# Side-chain changes in a minibinder against a DUF3788 family protein

The starting design was a three-helix minibinder of 63 residues, modelled with its second helix lying across strands and loops of a DUF3788 family protein from Eubacteriales.

Target: MNEIKIEDYICEKLSLDEQKIALDFVDYLEKEKFIFVKDNGYWKDKIYYLIKYKNEAICFIVIKDPEEPENHWTAWSDDMDSKWLKEISEDEEIKKLAWKHVDLCGNCGSCSGGTRKVILGKEFEKVCGCTFRIDNPNSEDLKFMKIMVQIRKKEIAK

Starting design: MEELLREIEAHFAAIPGASPSARYRHERALDRLYLELVAIVGEEEATRVPDEFARKHGVRPYR

In binder helix 2, Tyr24 rested against target Tyr48, Phe60, Val62 and Trp76, while Arg23, Glu27 and Arg28 formed salt bridges to target Glu68, Lys46 and Asp78, respectively. Binder Phe12, Leu30, Tyr34, Pro50 and Asp51 gathered around a target loop bearing Tyr42 and Trp43, which the binder's tail also reached.

All structures and effects came from comparing computed predictions, and none was measured. Each variant was built on and judged against the template, the best design up to that point.

(1) Changing binder Asp31 to Arg, Tyr34 to Asn and Pro61 to Ser lowered predicted affinity. In the template, Asp31 had hydrogen-bonded to the backbone of target Tyr42, Tyr34 had covered target Gly41 and Tyr42, and Pro61 had only grazed that loop. The variant could not be placed reliably, so its new contacts were unknown.

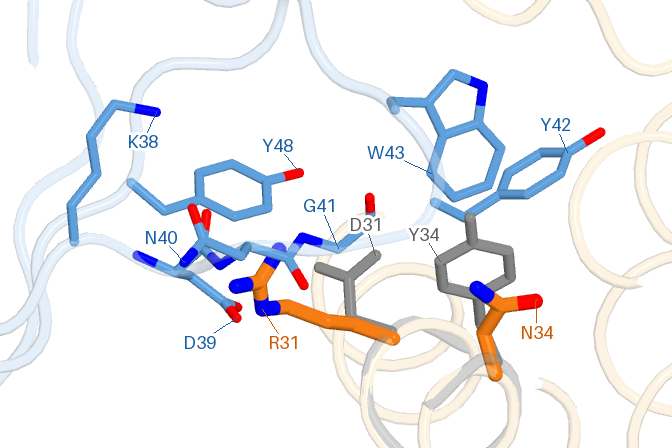
Asp31 to Arg and Tyr34 to Asn, overlaid on the template pose near target Asp39 and Tyr42, with old side chains gray, new ones orange and target residues blue. The close-ups each come from a single predicted structure, whose polar contacts are dashed; the discussion ignores those that don't recur across predictions.

(2) Binder Tyr34 to Asn alone was predicted to be damaging. No dependable pose emerged. The small, polar Asn probably could not replace the broad ring face that helix 2 had laid over target Gly41 and Tyr42.

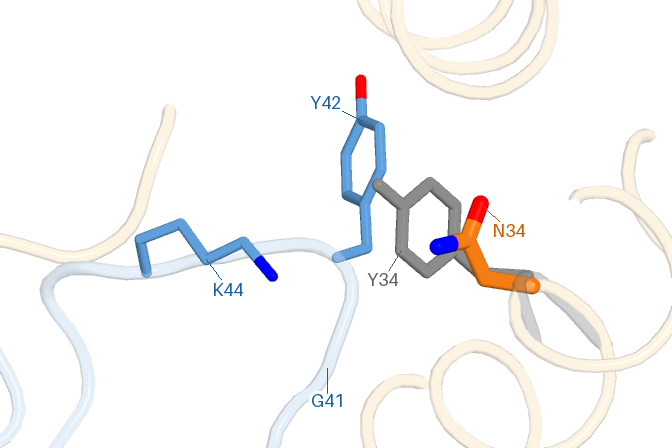
Tyr34 to Asn, overlaid on the template pose beside target Gly41 and Tyr42.

(3) Predicted affinity was lower with binder Pro20 to Arg, Tyr24 to His and Pro61 to Met. Both prolines had made little contact, whereas Tyr24 had occupied the aromatic patch on the target's strands. The smaller, more polar His may have suited that patch poorly, but the pose was uncertain and the change was not isolated.

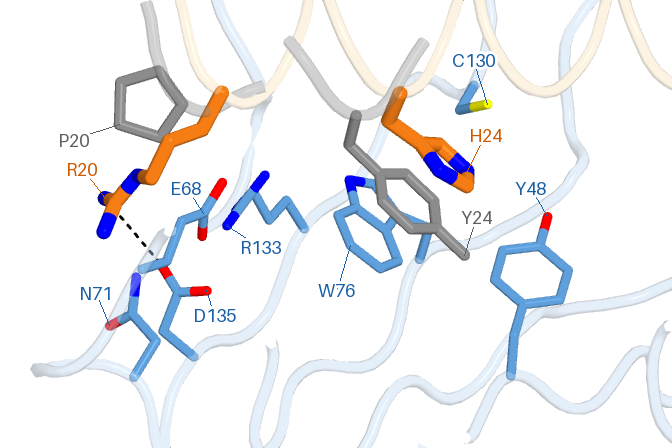
Tyr24 to His and Pro20 to Arg, with target Tyr48, Glu68 and Trp76.

(4) Binder His26 to Arg, Leu30 to Tyr and Tyr62 to Leu were together predicted to be damaging. The original residues had touched target Ser110, Trp43 and Lys44, respectively. With separate loop contacts altered and no trustworthy placement, the cause remained open.

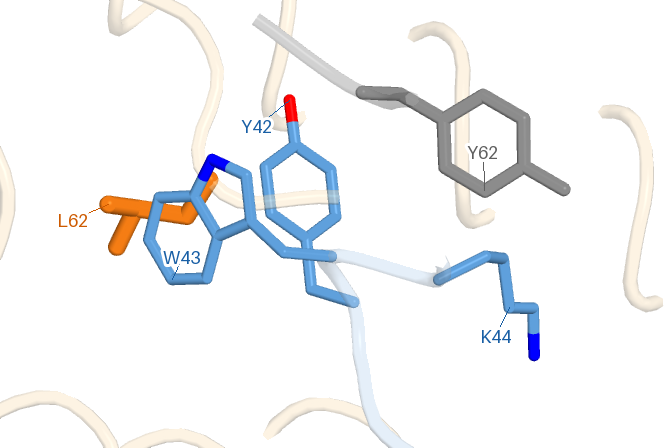
Tyr62 to Leu, overlaid on the template pose near target Tyr42, Trp43 and Lys44.

(5) Binder Pro50 to Phe, in helix 3, gave higher predicted affinity. Both residues lay against target Tyr42, but Phe plausibly offered it a wider, aromatic surface, and removing Pro may also have favored the helix. Nearby, binder Asp31 gained a hydrogen bond to the backbone of target Trp43, while binder Phe12 lost contact with Tyr42. This variant became the template.

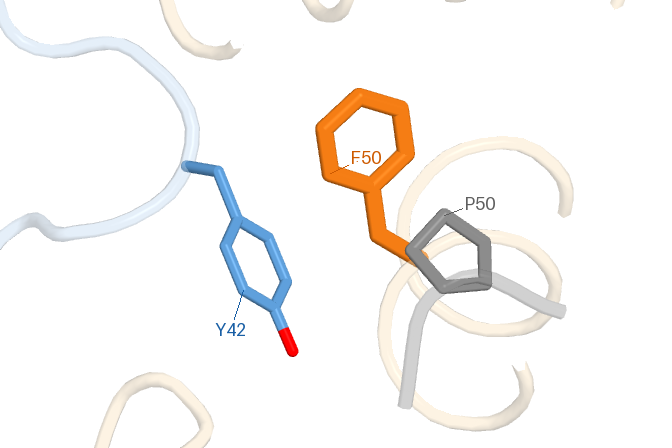
Pro50 to Phe beside target Tyr42.

(6) With binder Tyr24 to Leu, Glu27 to Lys and Ala54 to Trp, predicted affinity was much lower. The complex was not reliably modelled. Glu27 had paired with target Lys46 and hydrogen-bonded to target Tyr48, so reversing its charge could have been costly, despite acidic neighbors on the target. Losing the ring at position 24 or adding bulk near target Tyr42 may also have mattered.

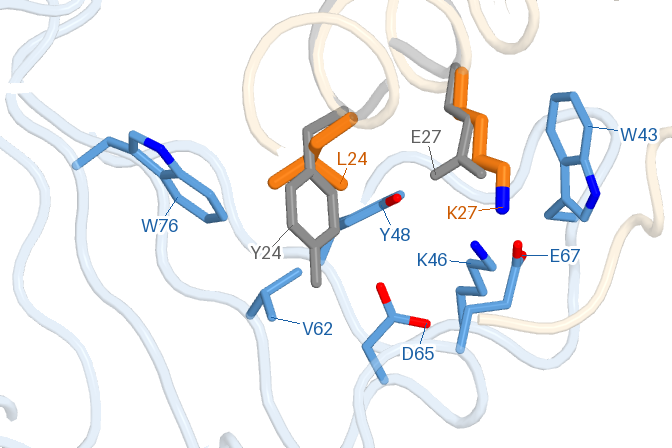
Tyr24 to Leu and Glu27 to Lys, overlaid on the template pose near target Lys46, Tyr48 and Trp76.

(7) Binder Arg32 to Gly, Tyr34 to His and Arg60 to Glu were predicted to be severely damaging. No clear pose resulted. Arg60 had formed salt bridges with target Asp45 and Glu67, which Glu would tend to repel. The Tyr34 contact was also altered, and although Arg32 had no steady partner, Gly could have loosened helix 2.

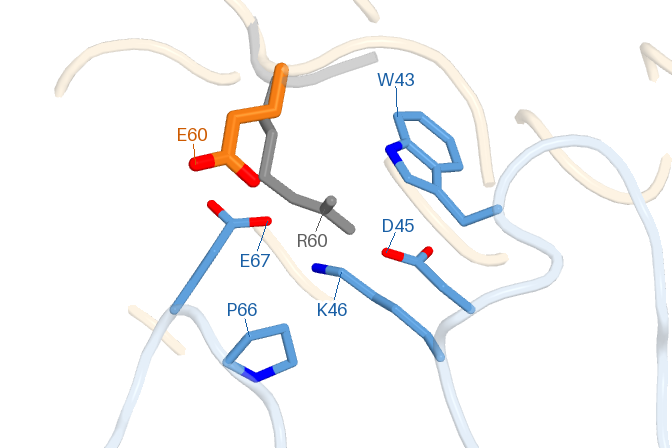
Arg60 to Glu, overlaid on the template pose near target Asp45, Lys46 and Glu67.

(8) Changing binder Val59 to Leu sharply lowered predicted affinity. This tail residue had only brushed target Trp43, and the variant's placement was uncertain. The contacts did not explain so large an effect.

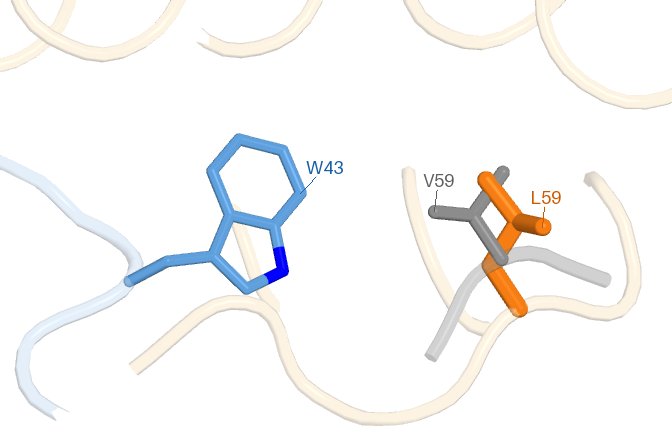
Val59 to Leu, overlaid on the template pose beside target Trp43.

(9) Binder Pro20 to Gln was predicted to be tolerated, with about the same outcome as the template. At the start of helix 2, Gln kept the contact with target Glu68 and added a hydrogen bond to target Arg133. Such a bond may merely replace bonds to water. The change was not carried forward.

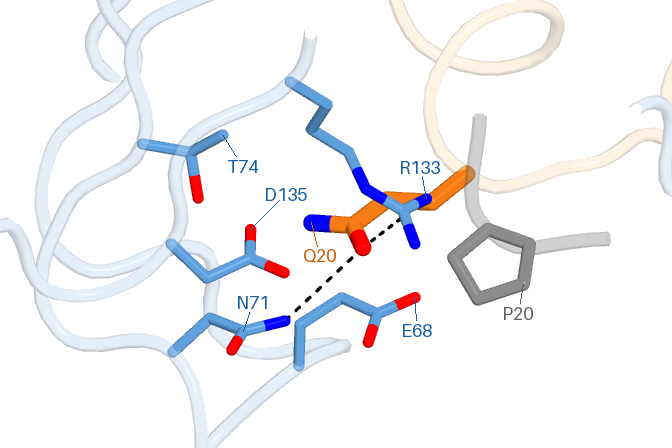
Pro20 to Gln, with target Glu68 and Arg133.

(10) Much lower predicted affinity followed binder Arg23 to Pro, Ala54 to Phe and Val59 to Ile. Arg23 had formed salt bridges to target Asp65 and Glu68, while the other two had been at the interface's edge. Pro lacks that charge and could have distorted helix 2, though no reliable structure confirmed this.

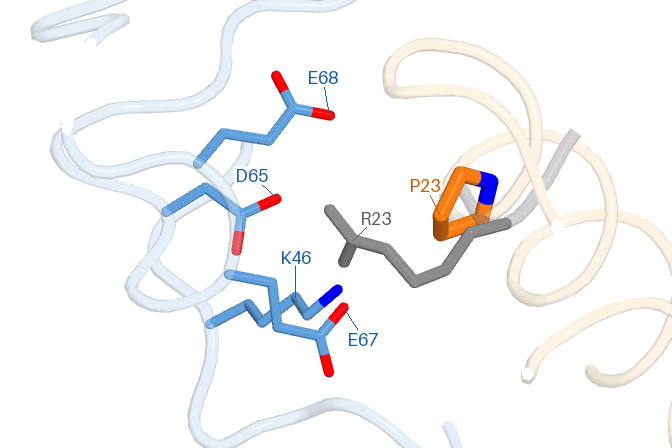
Arg23 to Pro, with target Asp65, Glu67 and Glu68.

(11) Binder Ser19 to Asp, Pro20 to Ala and Asp31 to Pro were predicted to be strongly damaging. The binder found no convincing position. Ser19 and Pro20 had touched target Gly106 and Glu68, and Asp31 had bonded to the backbone of target Tyr42 and Trp43. A mid-helix Pro would forfeit those bonds and might kink helix 2.

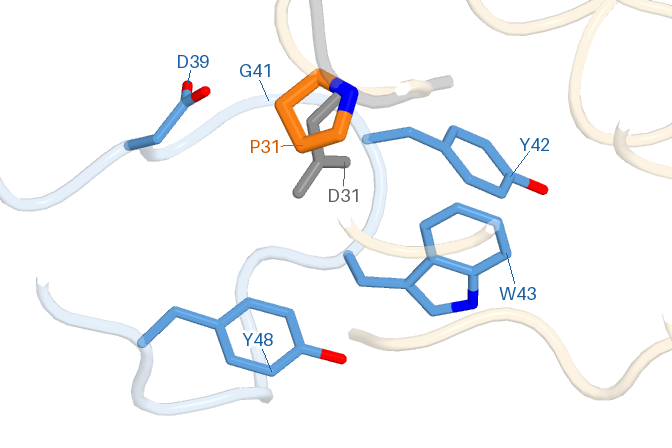
Asp31 to Pro, overlaid on the template pose near target Gly41, Tyr42 and Trp43.

(12) For binder Phe12 to Asp, Ser21 to His and Arg23 to Pro, predicted affinity was far lower. Phe12 had leaned on target Trp43, and Ser21 had hydrogen-bonded to target Trp76, Asp103 and Arg133. The pose was unresolved, leaving a charge at a nonpolar contact, crowding at position 21 and the loss of Arg23 all as possible causes.

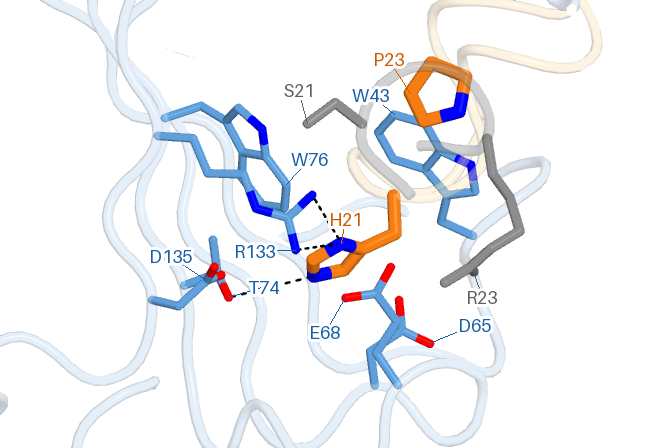
Ser21 to His and Arg23 to Pro, with target Asp65, Glu68, Trp76 and Arg133.

(13) Binder Arg23 to Thr, Tyr24 to Phe and Arg60 to Ala greatly lowered predicted affinity. New contacts could not be assigned. Both arginines had paired with acidic target loops, so their removal seemed a likelier cause than the missing Tyr hydroxyl, although the changes were not separated.

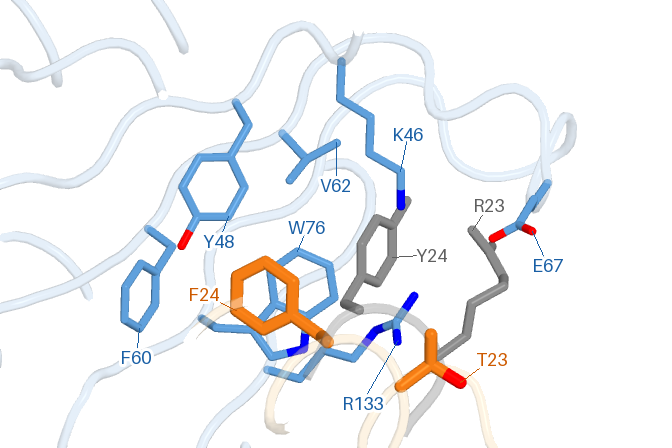
Tyr24 to Phe and Arg23 to Thr, with target Tyr48, Phe60, Glu67 and Trp76.

(14) Binder Arg25 to Leu, Asp31 to Asn and Arg60 to His were predicted to be highly advantageous. Leu25 settled against target Cys130, which Arg had scarcely reached. Asp31 had sat near the like-charged target Asp39, whereas neutral Asn hydrogen-bonded to it, plausibly turning repulsion into attraction. His60 kept the backbone bond to target Trp43, shedding both the salt bridges and an unfavorable charge pairing with target Lys46. No change could be credited alone, and all three entered the template.

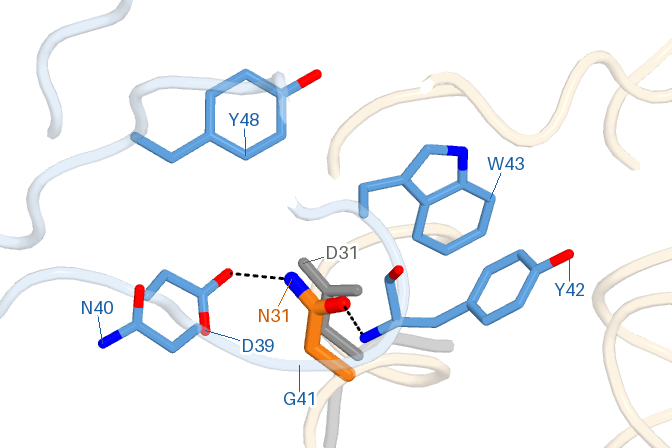
Asp31 to Asn, with target Asp39, Asn40, Gly41 and Tyr42.

(15) After binder Ser21 to Ile, Ala54 to Leu and Tyr62 to Lys, predicted affinity was much lower. No credible arrangement emerged. Ile lacks the hydroxyl with which Ser21 could bond to target Trp76 and Asp103, and Lys may have been repelled where Tyr62 had rested on target Lys46. Ala54 had made only slight contact with target Tyr42.

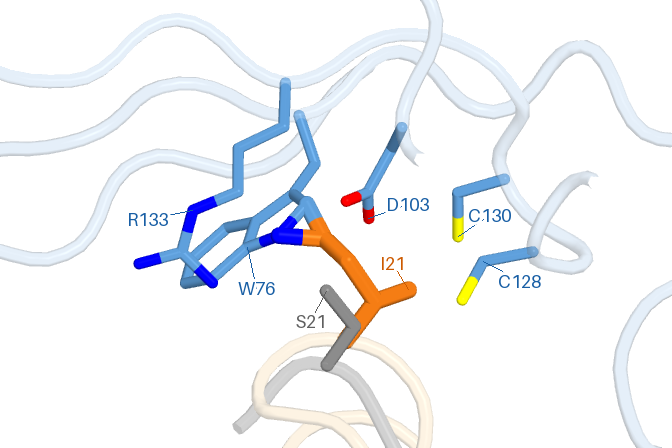
Ser21 to Ile, with target Trp76, Asp103 and Cys128.

(16) Binder Arg23 to Val, on its own, was predicted to be severely damaging. Arg had formed salt bridges with target Asp65, Glu67 and Glu68, whereas Val hardly reached Glu67. Small gains by binder Ser21 and Tyr24 did not compensate, suggesting that this acidic loop needed a long, positive side chain.

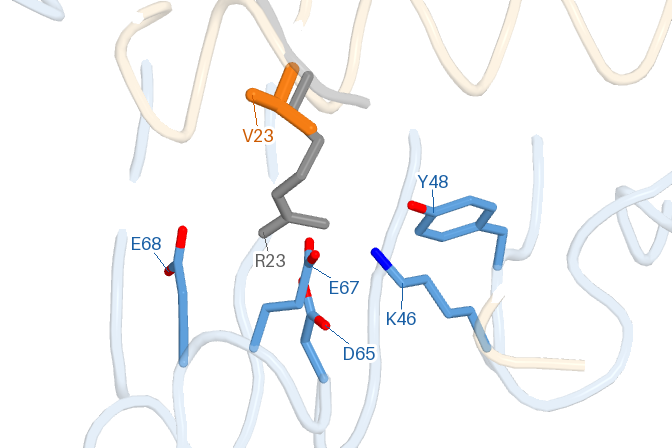
Arg23 to Val, with target Asp65, Glu67 and Glu68.

(17) With binder Pro20 to Arg, Ser21 to Thr and Tyr24 to Met, predicted affinity was higher. Pro20 had simply touched target Glu68, while Arg formed salt bridges to target Glu68 and Asp135 and a hydrogen bond to Thr74, despite nearby target Arg133. Thr21 preserved the bonds to target Trp76 and Asp103 and added packing against Trp76, Cys128 and Cys130. Met24 lay on target Phe60 and Trp76, where Tyr had met Tyr48 and Phe60. All three were kept, with their separate contributions unknown; Arg20 had also appeared in the unfavorable variant 3.

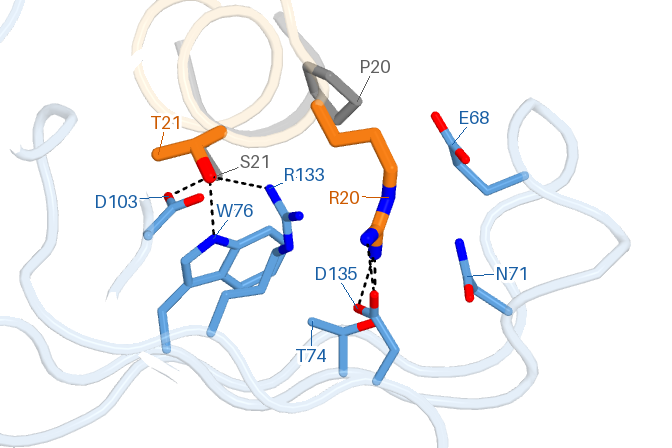
Ser21 to Thr and Pro20 to Arg, with target Glu68, Trp76, Asp103 and Asp135.

(18) Binder Thr21 to Arg, Phe50 to Met and Pro61 to Trp gave far lower predicted affinity. The variant had no well-defined pose. Arg may have been too large for the site beside target Trp76 and Asp103, and the other changes both replaced residues resting on target Tyr42.

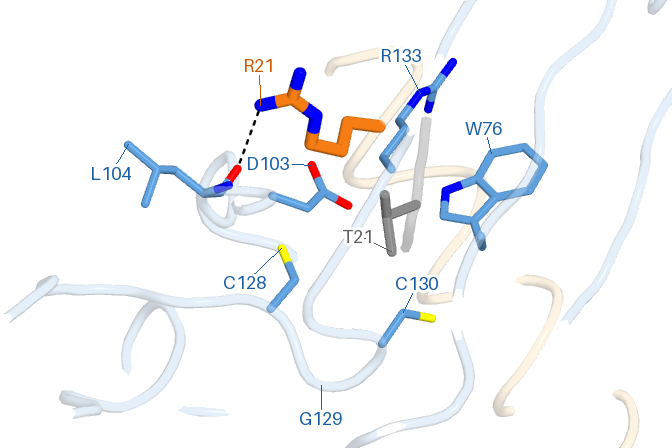
Thr21 to Arg, with target Trp76, Asp103, Cys128 and Cys130.

Variant 17 was the best design overall, with a confidently modelled interface and much higher predicted affinity than the start. It carried Pro20 to Arg, Ser21 to Thr, Tyr24 to Met, Arg25 to Leu, Asp31 to Asn, Pro50 to Phe and Arg60 to His.

Final design: MEELLREIEAHFAAIPGASRTARMLHERALNRLYLELVAIVGEEEATRVFDEFARKHGVHPYR

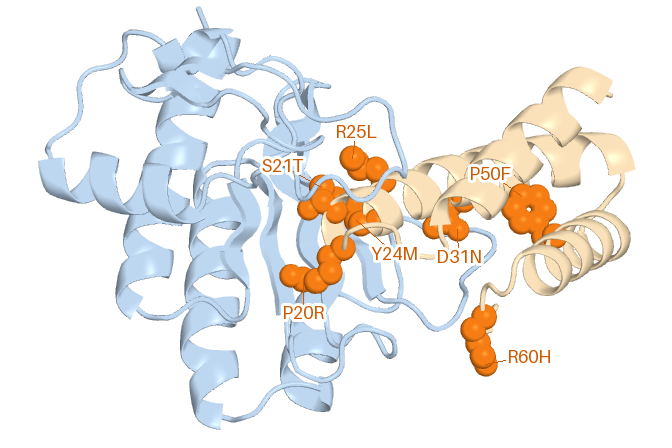
The final complex, with the target pale blue, the binder pale orange and side chains that differ from the start as orange spheres.

The predictions favored a binder that matched the target's acidic loop with positive charge and surrounded target Tyr42 with aromatic rings. Single changes gave the clearest support to binder Arg23, Tyr34 and Phe50, and to keeping Val59. Combined changes suggested a long cation at binder position 20, a small hydroxyl-bearing residue at 21, nonpolar side chains such as Met and Leu at 24 and 25, a neutral amide at 31 and His at 60. The predictions disfavored replacing Arg23 or Tyr34 with smaller residues and, with less certain attribution, putting Pro or Gly within helix 2, reversing the charge at 27, placing an acid at 60, or adding large side chains at 21 or 54.